# Tuning a nanobody against spermidine synthase

The target is a bacterial spermidine synthase.

Target sequence: MKAQIYNWHGWCGETEPDRLRAYYLEALAACGFKVLRIAEHYFTPQGYTALFLLAESHFAIHTFPEHSRTYLELSSCVPLPFARFTADFTADTTPNP

Starting nanobody, numbered sequentially along the chain: QVQLVESGGALVQPGGSLRLSCAASGFTSNYLLMRWYRQAPGKEREWVAGMLRRSGYTSYEDSVKGRFTISRDDARNTVYLQMNSLKPEDTAVYYCNVYSWTDYWGQGTQVTVSS

This is the structural model for those sequences.
């Protein structure tokens, strides 16, 4: 099998870190991803970044509360969990801000 | 407003089968996951099976794999749990769950597996 990377990004309107983290933990697990670690940082005066290390992938959250939007990104080398994520968990997102 | 109503729980002998139903109402098309949980007396509620709304991908707790099947009927807005080869340890109240940024729960239906 040749190496292949599947990439998705989107913007959503939720900016609360605890809601975003909980939602995407559920979403990624339900799609069949294994979450190994979450690295996160809260910025002053505002903003939040989380990086989810997955077994064969990574997922990123970057909030921009000042613009009422959040950047989301999934990069994966496993096609089936990736396809499930894009089918079931991206309806509330747009490709552009 | 969101309502989930389970049915189909019964007393059955070991090795038997049951099909549970969960009728859902008051939802828009916003939910993401449909799940079954169970709770035996004196134990914590445990996840049993799940299904993604759009892709239809199903997953199961290890102890029920090959015996239980989650499915749905979109025309009836109903989720099912087909339970085969039932064992005494499957005795529990079974709960339907729907997830959409929060959890919605039914009241449960009792399944008892006993000779």

Every structure and outcome here is computed, not measured in an assay.

## CDR3 and the flanking loops

The first step is W101Q, and predicted affinity declines sharply from that of the parent sequence, the best design so far. The binder's Trp101, in CDR3, lays its broad indole ring against the target's Glu14, Arg19 and Tyr23. Glutamine is smaller and more polar, and probably cannot cover that surface. The variant has no reliably placed complex, so the mutation is dropped.

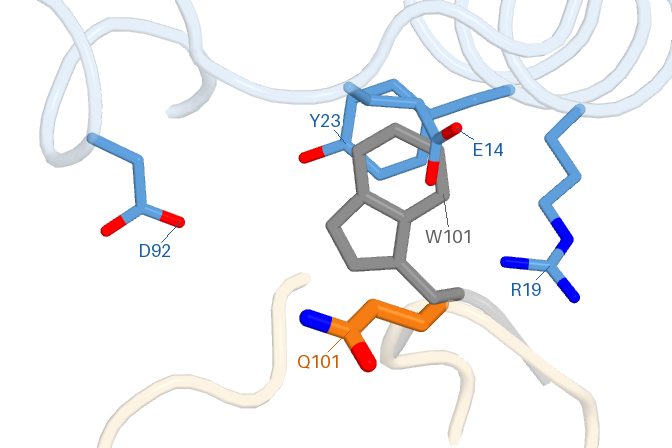
W101Q, with the old side chain in gray, the new one in orange, and target residues Glu14, Arg19, Tyr23 and Asp92 in blue. These views use one predicted model apiece and draw its polar contacts as dashes; the text counts only contacts that most of the models share.

L33F, Y57L and Y99I, applied together, yield a much looser predicted binder. In CDR1, Phe33 keeps leucine's contact with target Ala30 and adds Glu26, Ala27 and Phe89. In CDR2, Leu57 still meets target Arg84, while in CDR3, Ile99 holds target Tyr23 but loses Glu26. Elsewhere, binder Trp101 gains target Cys12 and Tyr24, and binder Leu52 loses target Ala30, Cys31 and Arg84. The loops may be seated differently, but no single mutation can be blamed, and none is kept.

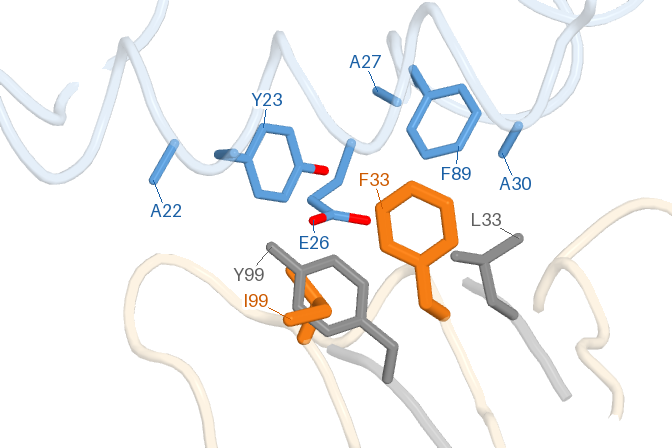
L33F and Y99I beside target Tyr23, Glu26, Ala27, Ala30 and Phe89.

With W101F installed, the binder is expected to prove far inferior. Phenylalanine still touches target Glu14 and Tyr23 but no longer reaches Arg19. Binder Leu32 picks up target Ala27, while binder Leu52 parts from target Arg84 and Phe89. Aromatic character alone does not seem to replace the indole, and tryptophan stays.

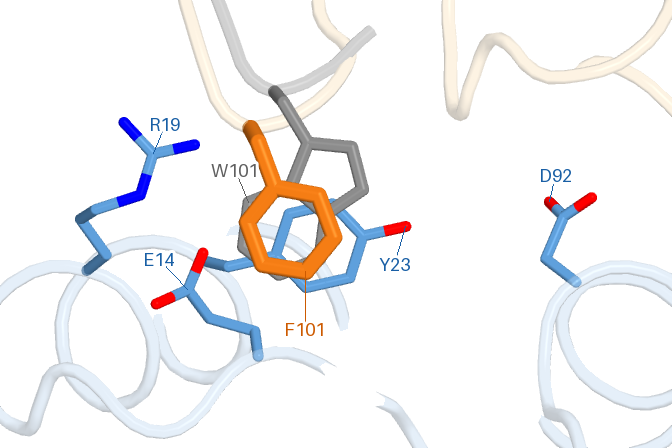
W101F with target Glu14, Arg19, Tyr23 and Asp92.

Y57E is a probable impairment, and a large one. The binder's Tyr57 rests against target Arg84, so a glutamate could in principle form a salt bridge, yet no dependable binding mode emerges. The arginine may be better served by a ring to lean on than by an opposite charge. The parent sequence stands.

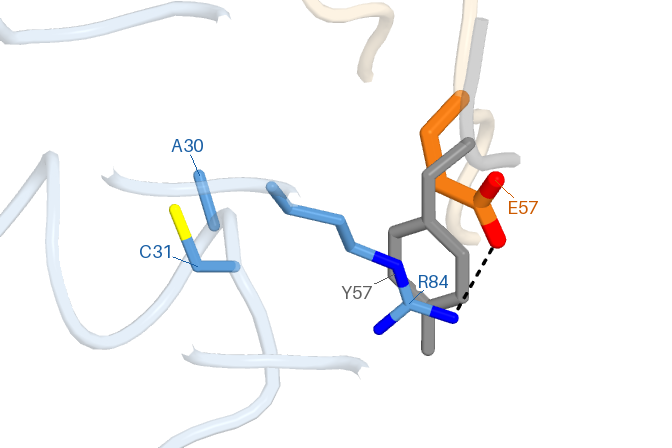
Y57E near target Ala30, Cys31 and Arg84.

The takeaway for W101E is that predicted binding deteriorates badly. Tryptophan's contacts with target Glu14, Arg19 and Tyr23 give way to a complex too uncertain to interpret. Glutamate removes the ring and would bring negative charge near target Glu14, either of which could hurt. It is discarded.

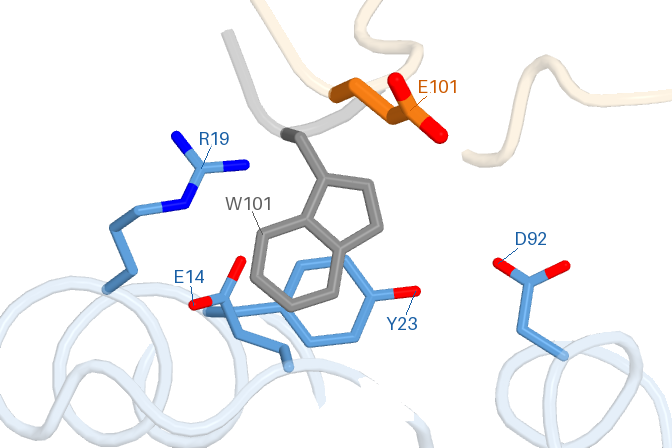
W101E laid onto the parent's pose, beside target Glu14, Arg19, Tyr23 and Asp92.

For L52Q, computed affinity falls far below the parent's. The binder's Leu52, in CDR2, nestles between helices of the target, touching Ala30 and Cys31 on one side and Arg84, Asp88 and Phe89 on the other. The glutamine variant cannot be placed with any certainty, plausibly because its amide is poorly satisfied in this partly greasy hollow. Leucine remains.

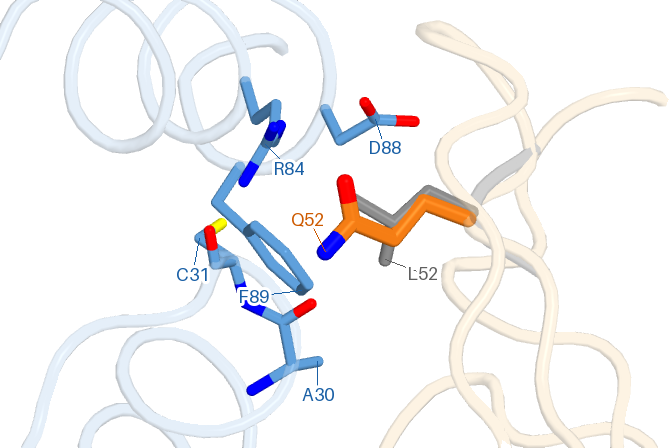
L52Q laid onto the parent's pose, among target Ala30, Cys31, Arg84, Asp88 and Phe89.

W101L yields a looser predicted binder and is rejected, though the loss is milder than with glutamine, phenylalanine or glutamate. Leucine retains target Tyr23 but gives up Glu14 and Arg19, and binder Ser55 slips away from target Arg84. Every replacement so far is smaller than tryptophan, which suggests that coverage matters. The contacts do not clearly explain why leucine fares better than phenylalanine.

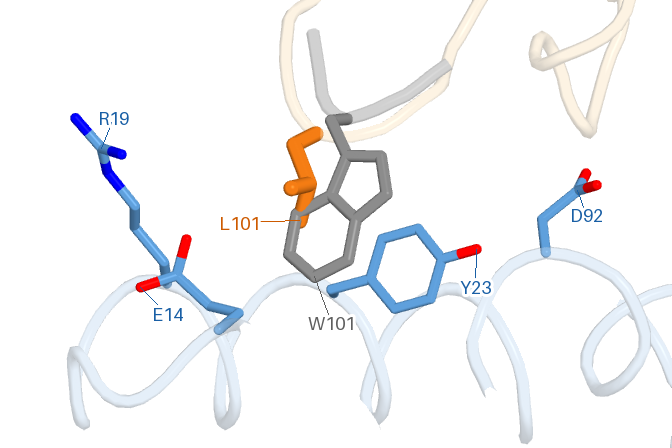
W101L facing target Glu14, Arg19, Tyr23 and Asp92.

## Along the target's helices

With R54W in place, the binder is expected to be equivalent to its parent. Arg54, in the binder's CDR2, lies against target Ala87 and Asp88 and hydrogen bonds to Asp88 through its own backbone. Tryptophan does the same, and a main-chain bond presumably cares little about which side chain is attached. With nothing gained, arginine stays.

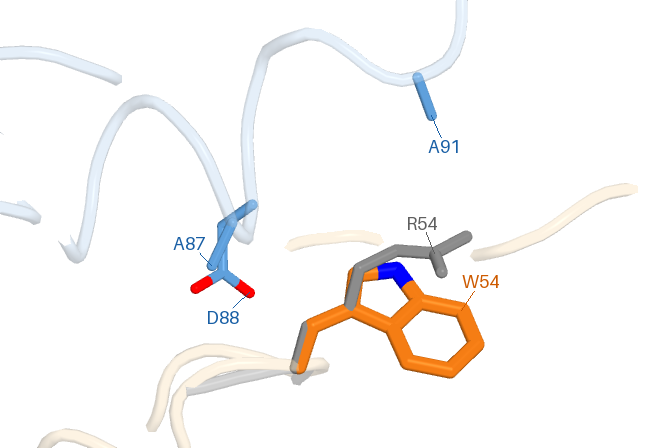
R54W alongside target Ala87, Asp88 and Ala91.

Y99W is a probable improvement. The binder's Tyr99 sits against target Tyr23 and Glu26, and tryptophan preserves those contacts while extending to target Phe89. The larger ring appears to span the gap between the helices, covering more hydrophobic surface without giving up the old footing. Y99W joins the parent sequence.

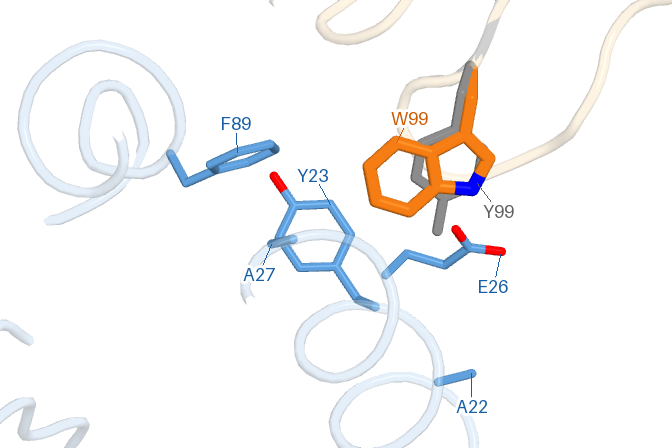
Y99W with target Tyr23, Glu26 and Phe89.

For L32W, L52V and W101F together, modelled binding deteriorates severely. In the parent, binder Leu32 touches target Tyr23 and Phe89, binder Leu52 fills the hollow between the helices, and binder Trp101 covers target Glu14, Arg19 and Tyr23. The variant has no trustworthy placement. W101F was already costly alone, but the share of the other mutations is unknown. All are dropped.

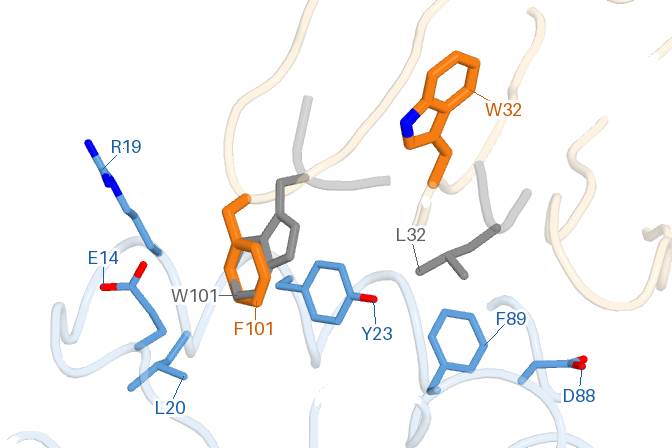
W101F and L32W near target Glu14, Arg19, Tyr23 and Phe89.

Y57W brings no real departure from the parent's predicted affinity. The binder's Tyr57 now touches target Cys31 as well as Arg84, and tryptophan adds target Ala30 and Gly32. The wider footprint brings no evident benefit, for reasons the contacts do not reveal, so tyrosine is retained.

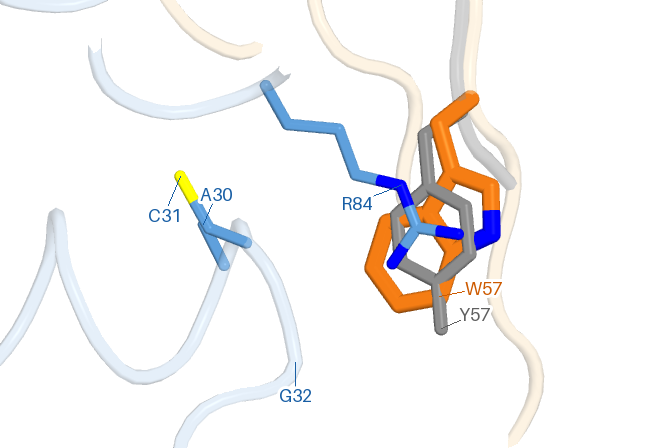
Y57W beside target Ala30, Cys31, Gly32 and Arg84.

L33I yields a tighter predicted binder. The binder's Leu33 touches target Ala30, whereas isoleucine reaches both Ala30 and Phe89. These side chains are the same size, but isoleucine branches closer to the backbone, so the gain probably comes from a shape better matched to this nonpolar patch. L33I is carried forward with Y99W.

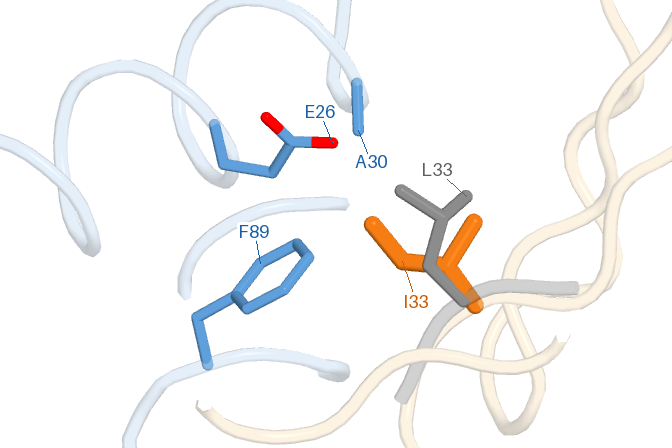
L33I with target Glu26, Ala30 and Phe89.

With I33K, R53H and Y57L installed, the binder is expected to be far inferior. Beforehand, its Ile33 contacts target Ala30 and Phe89, its Arg53 only grazes target Asp88, and its Tyr57 leans on target Arg84. Afterwards, no convincing complex is found. A charged lysine on a nonpolar patch is a reasonable suspect, although this step does not isolate it. The parent is unchanged.

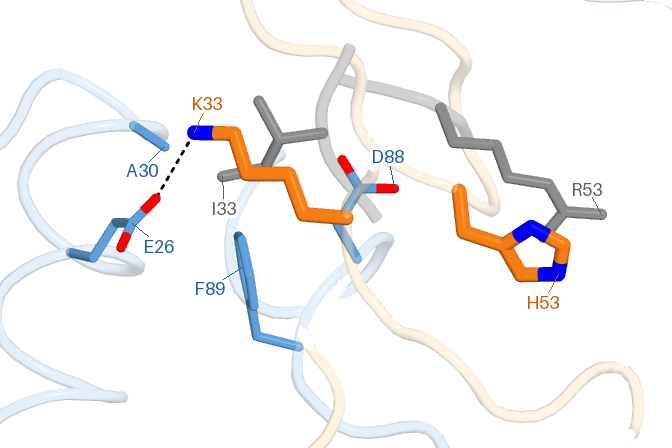
I33K and R53H near target Glu26, Ala30, Asp88 and Phe89.

## CDR2, from its edge to its center

Y57W, now tried on the parent carrying Ile33, is a probable wash. Here the binder's tyrosine meets only target Arg84, and tryptophan again spreads onto Ala30, Cys31 and Gly32 as well. Either aromatic ring seems adequate, and touching more of the target does not in itself make a better design. Tyr57 stays.

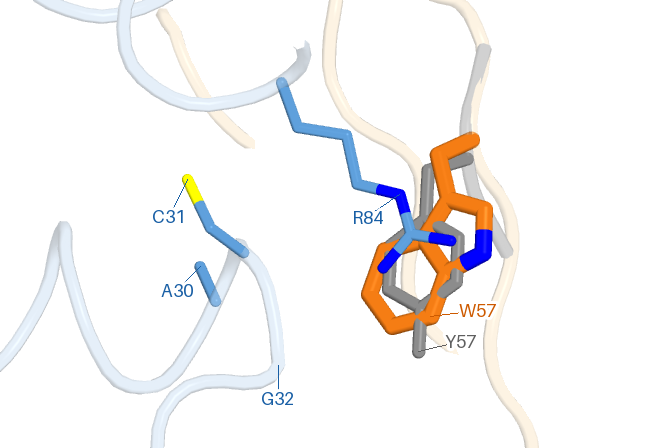
Y57W against target Ala30, Cys31, Gly32 and Arg84.

With T58K, predicted binding holds steady. Neither threonine nor lysine at this CDR2 position makes lasting contact with the target, which probably explains why the extra length and positive charge matter so little. The mutation is not adopted.

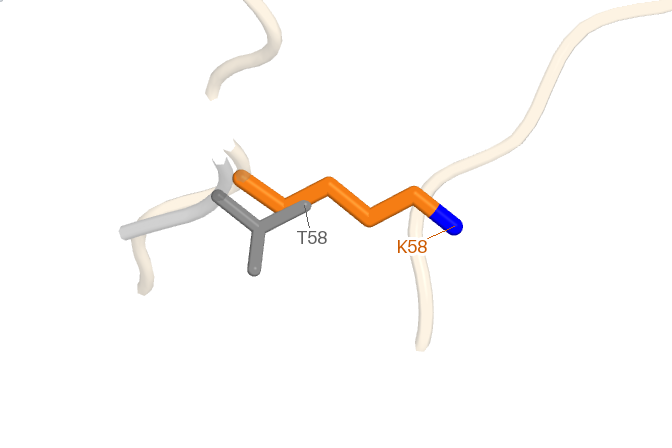
T58K, with no target residue close enough to be drawn.

S55N produces a steep decline in computed affinity. The binder's Ser55 hydrogen bonds to target Asp88 through both its backbone and its hydroxyl, while the asparagine variant lacks a well-defined position on the target. Asparagine can also donate hydrogen bonds, but it may be too long for this compact arrangement around the carboxylate. Serine is kept.

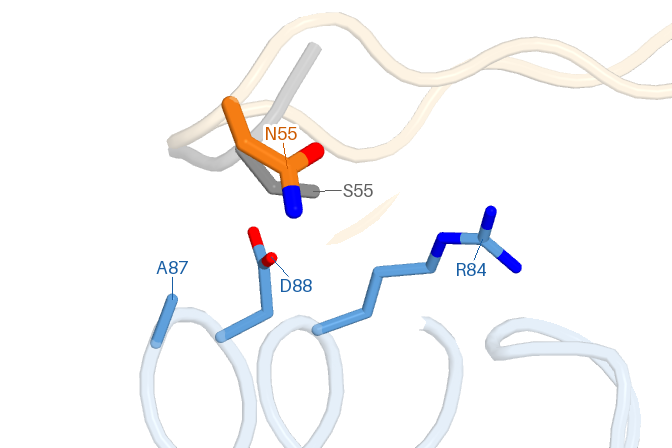
S55N laid onto the parent's pose, next to target Arg84, Ala87 and Asp88.

L52W gives a far looser binder in the prediction. The binder's Leu52 fits among target Ala30, Cys31, Asp88 and Phe89, and with tryptophan the arrangement of the complex becomes uncertain. Taken with L52Q, this suggests a hollow that prefers a nonpolar side chain but has limited room. The mutation is set aside.

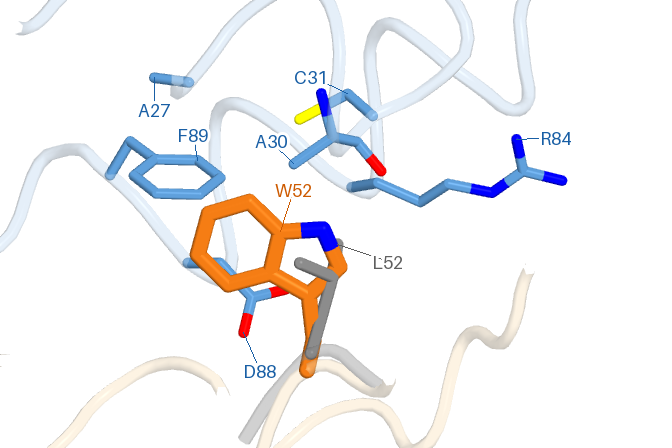
L52W laid onto the parent's pose, among target Ala30, Cys31, Asp88 and Phe89.

## CDR1 and CDR2 around the target's Asp88

With T28I, L32R and R53K installed, the binder is expected to prove superior. Its position 28 has no stable target contact before or after. Binder Leu32 touches target Tyr23 and Phe89; arginine gives up Tyr23, keeps Phe89, hydrogen bonds to the backbone of Asp88 and forms a salt bridge with Asp92. Binder Lys53 makes a main-chain hydrogen bond to target Asp88, which Arg53 only brushes in the parent.

Elsewhere, binder Trp101 gains target Leu20 and Tyr24, and binder Ile33 loses target Ala30. Arginine looks well suited to position 32, with a hydrocarbon stem for the aromatic ring and a charged tip for the acid beyond. Still, the gain belongs to the combination, and all three mutations enter the parent sequence.

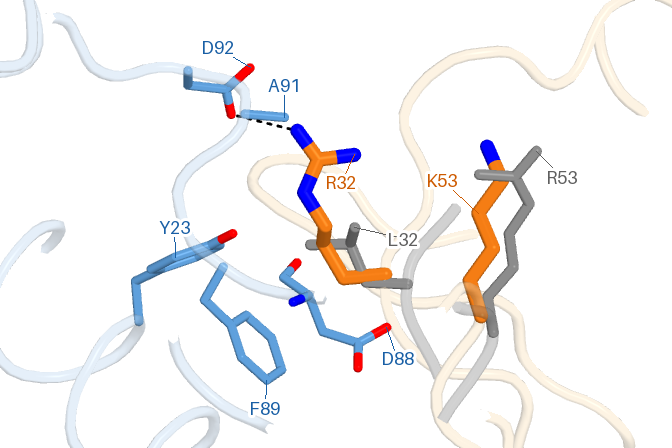
L32R and R53K with target Tyr23, Asp88, Phe89 and Asp92.

R54F is a probable wash. Phenylalanine loses arginine's contact with target Ala87 but still lies against Asp88 and keeps the main-chain hydrogen bond to it. As with R54W, the backbone seems to do the important work, and the parent keeps Arg54.

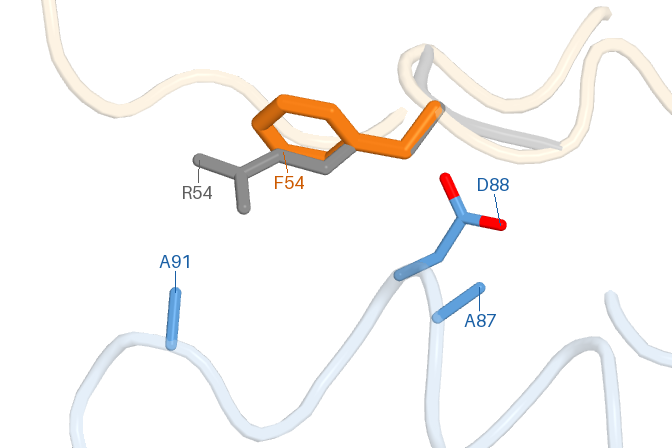
R54F beside target Ala87, Asp88 and Ala91.

## The whole interface

The best design carries T28I, L32R, L33I, R53K and Y99W. It is predicted to bind far better than the starting nanobody, with a confidently modelled interface.

Final sequence: QVQLVESGGALVQPGGSLRLSCAASGFISNYRIMRWYRQAPGKEREWVAGMLKRSGYTSYEDSVKGRFTISRDDARNTVYLQMNSLKPEDTAVYYCNVWSWTDYWGQGTQVTVSS

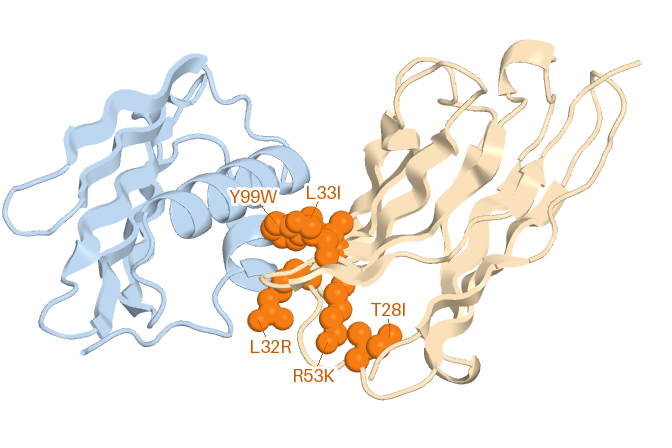
The final complex, with the target in pale blue, the binder in pale orange and the side chains that differ from the start as orange spheres.

The predictions favor large aromatic residues in CDR3. Binder Trp101 covers target Glu14, Arg19, Leu20, Tyr23 and Tyr24, and in the final complex it hydrogen bonds to Asp92. Binder Trp99 lies over target Tyr23 and Glu26, although its earlier contact with Phe89 does not persist. Nearby, binder Arg35 forms a salt bridge with target Glu26, which no step tests.

Around target Phe89, they favor medium-sized nonpolar side chains, with leucine at binder position 52 and isoleucine at 33. Target Asp88 is best met by the backbone of binder residues 53 to 55 and a small serine at 55. An arginine at binder position 32 can reach target Asp92, though its support comes only from a combined step. Against target Arg84, binder position 57 does about equally well with tyrosine or tryptophan, and positions 54 and 58 tolerate the changes tried.

The predictions argue against shrinking the binder's Trp101, making position 52 polar or bulky, lengthening Ser55 to asparagine, or trading the ring at 57 for an acid.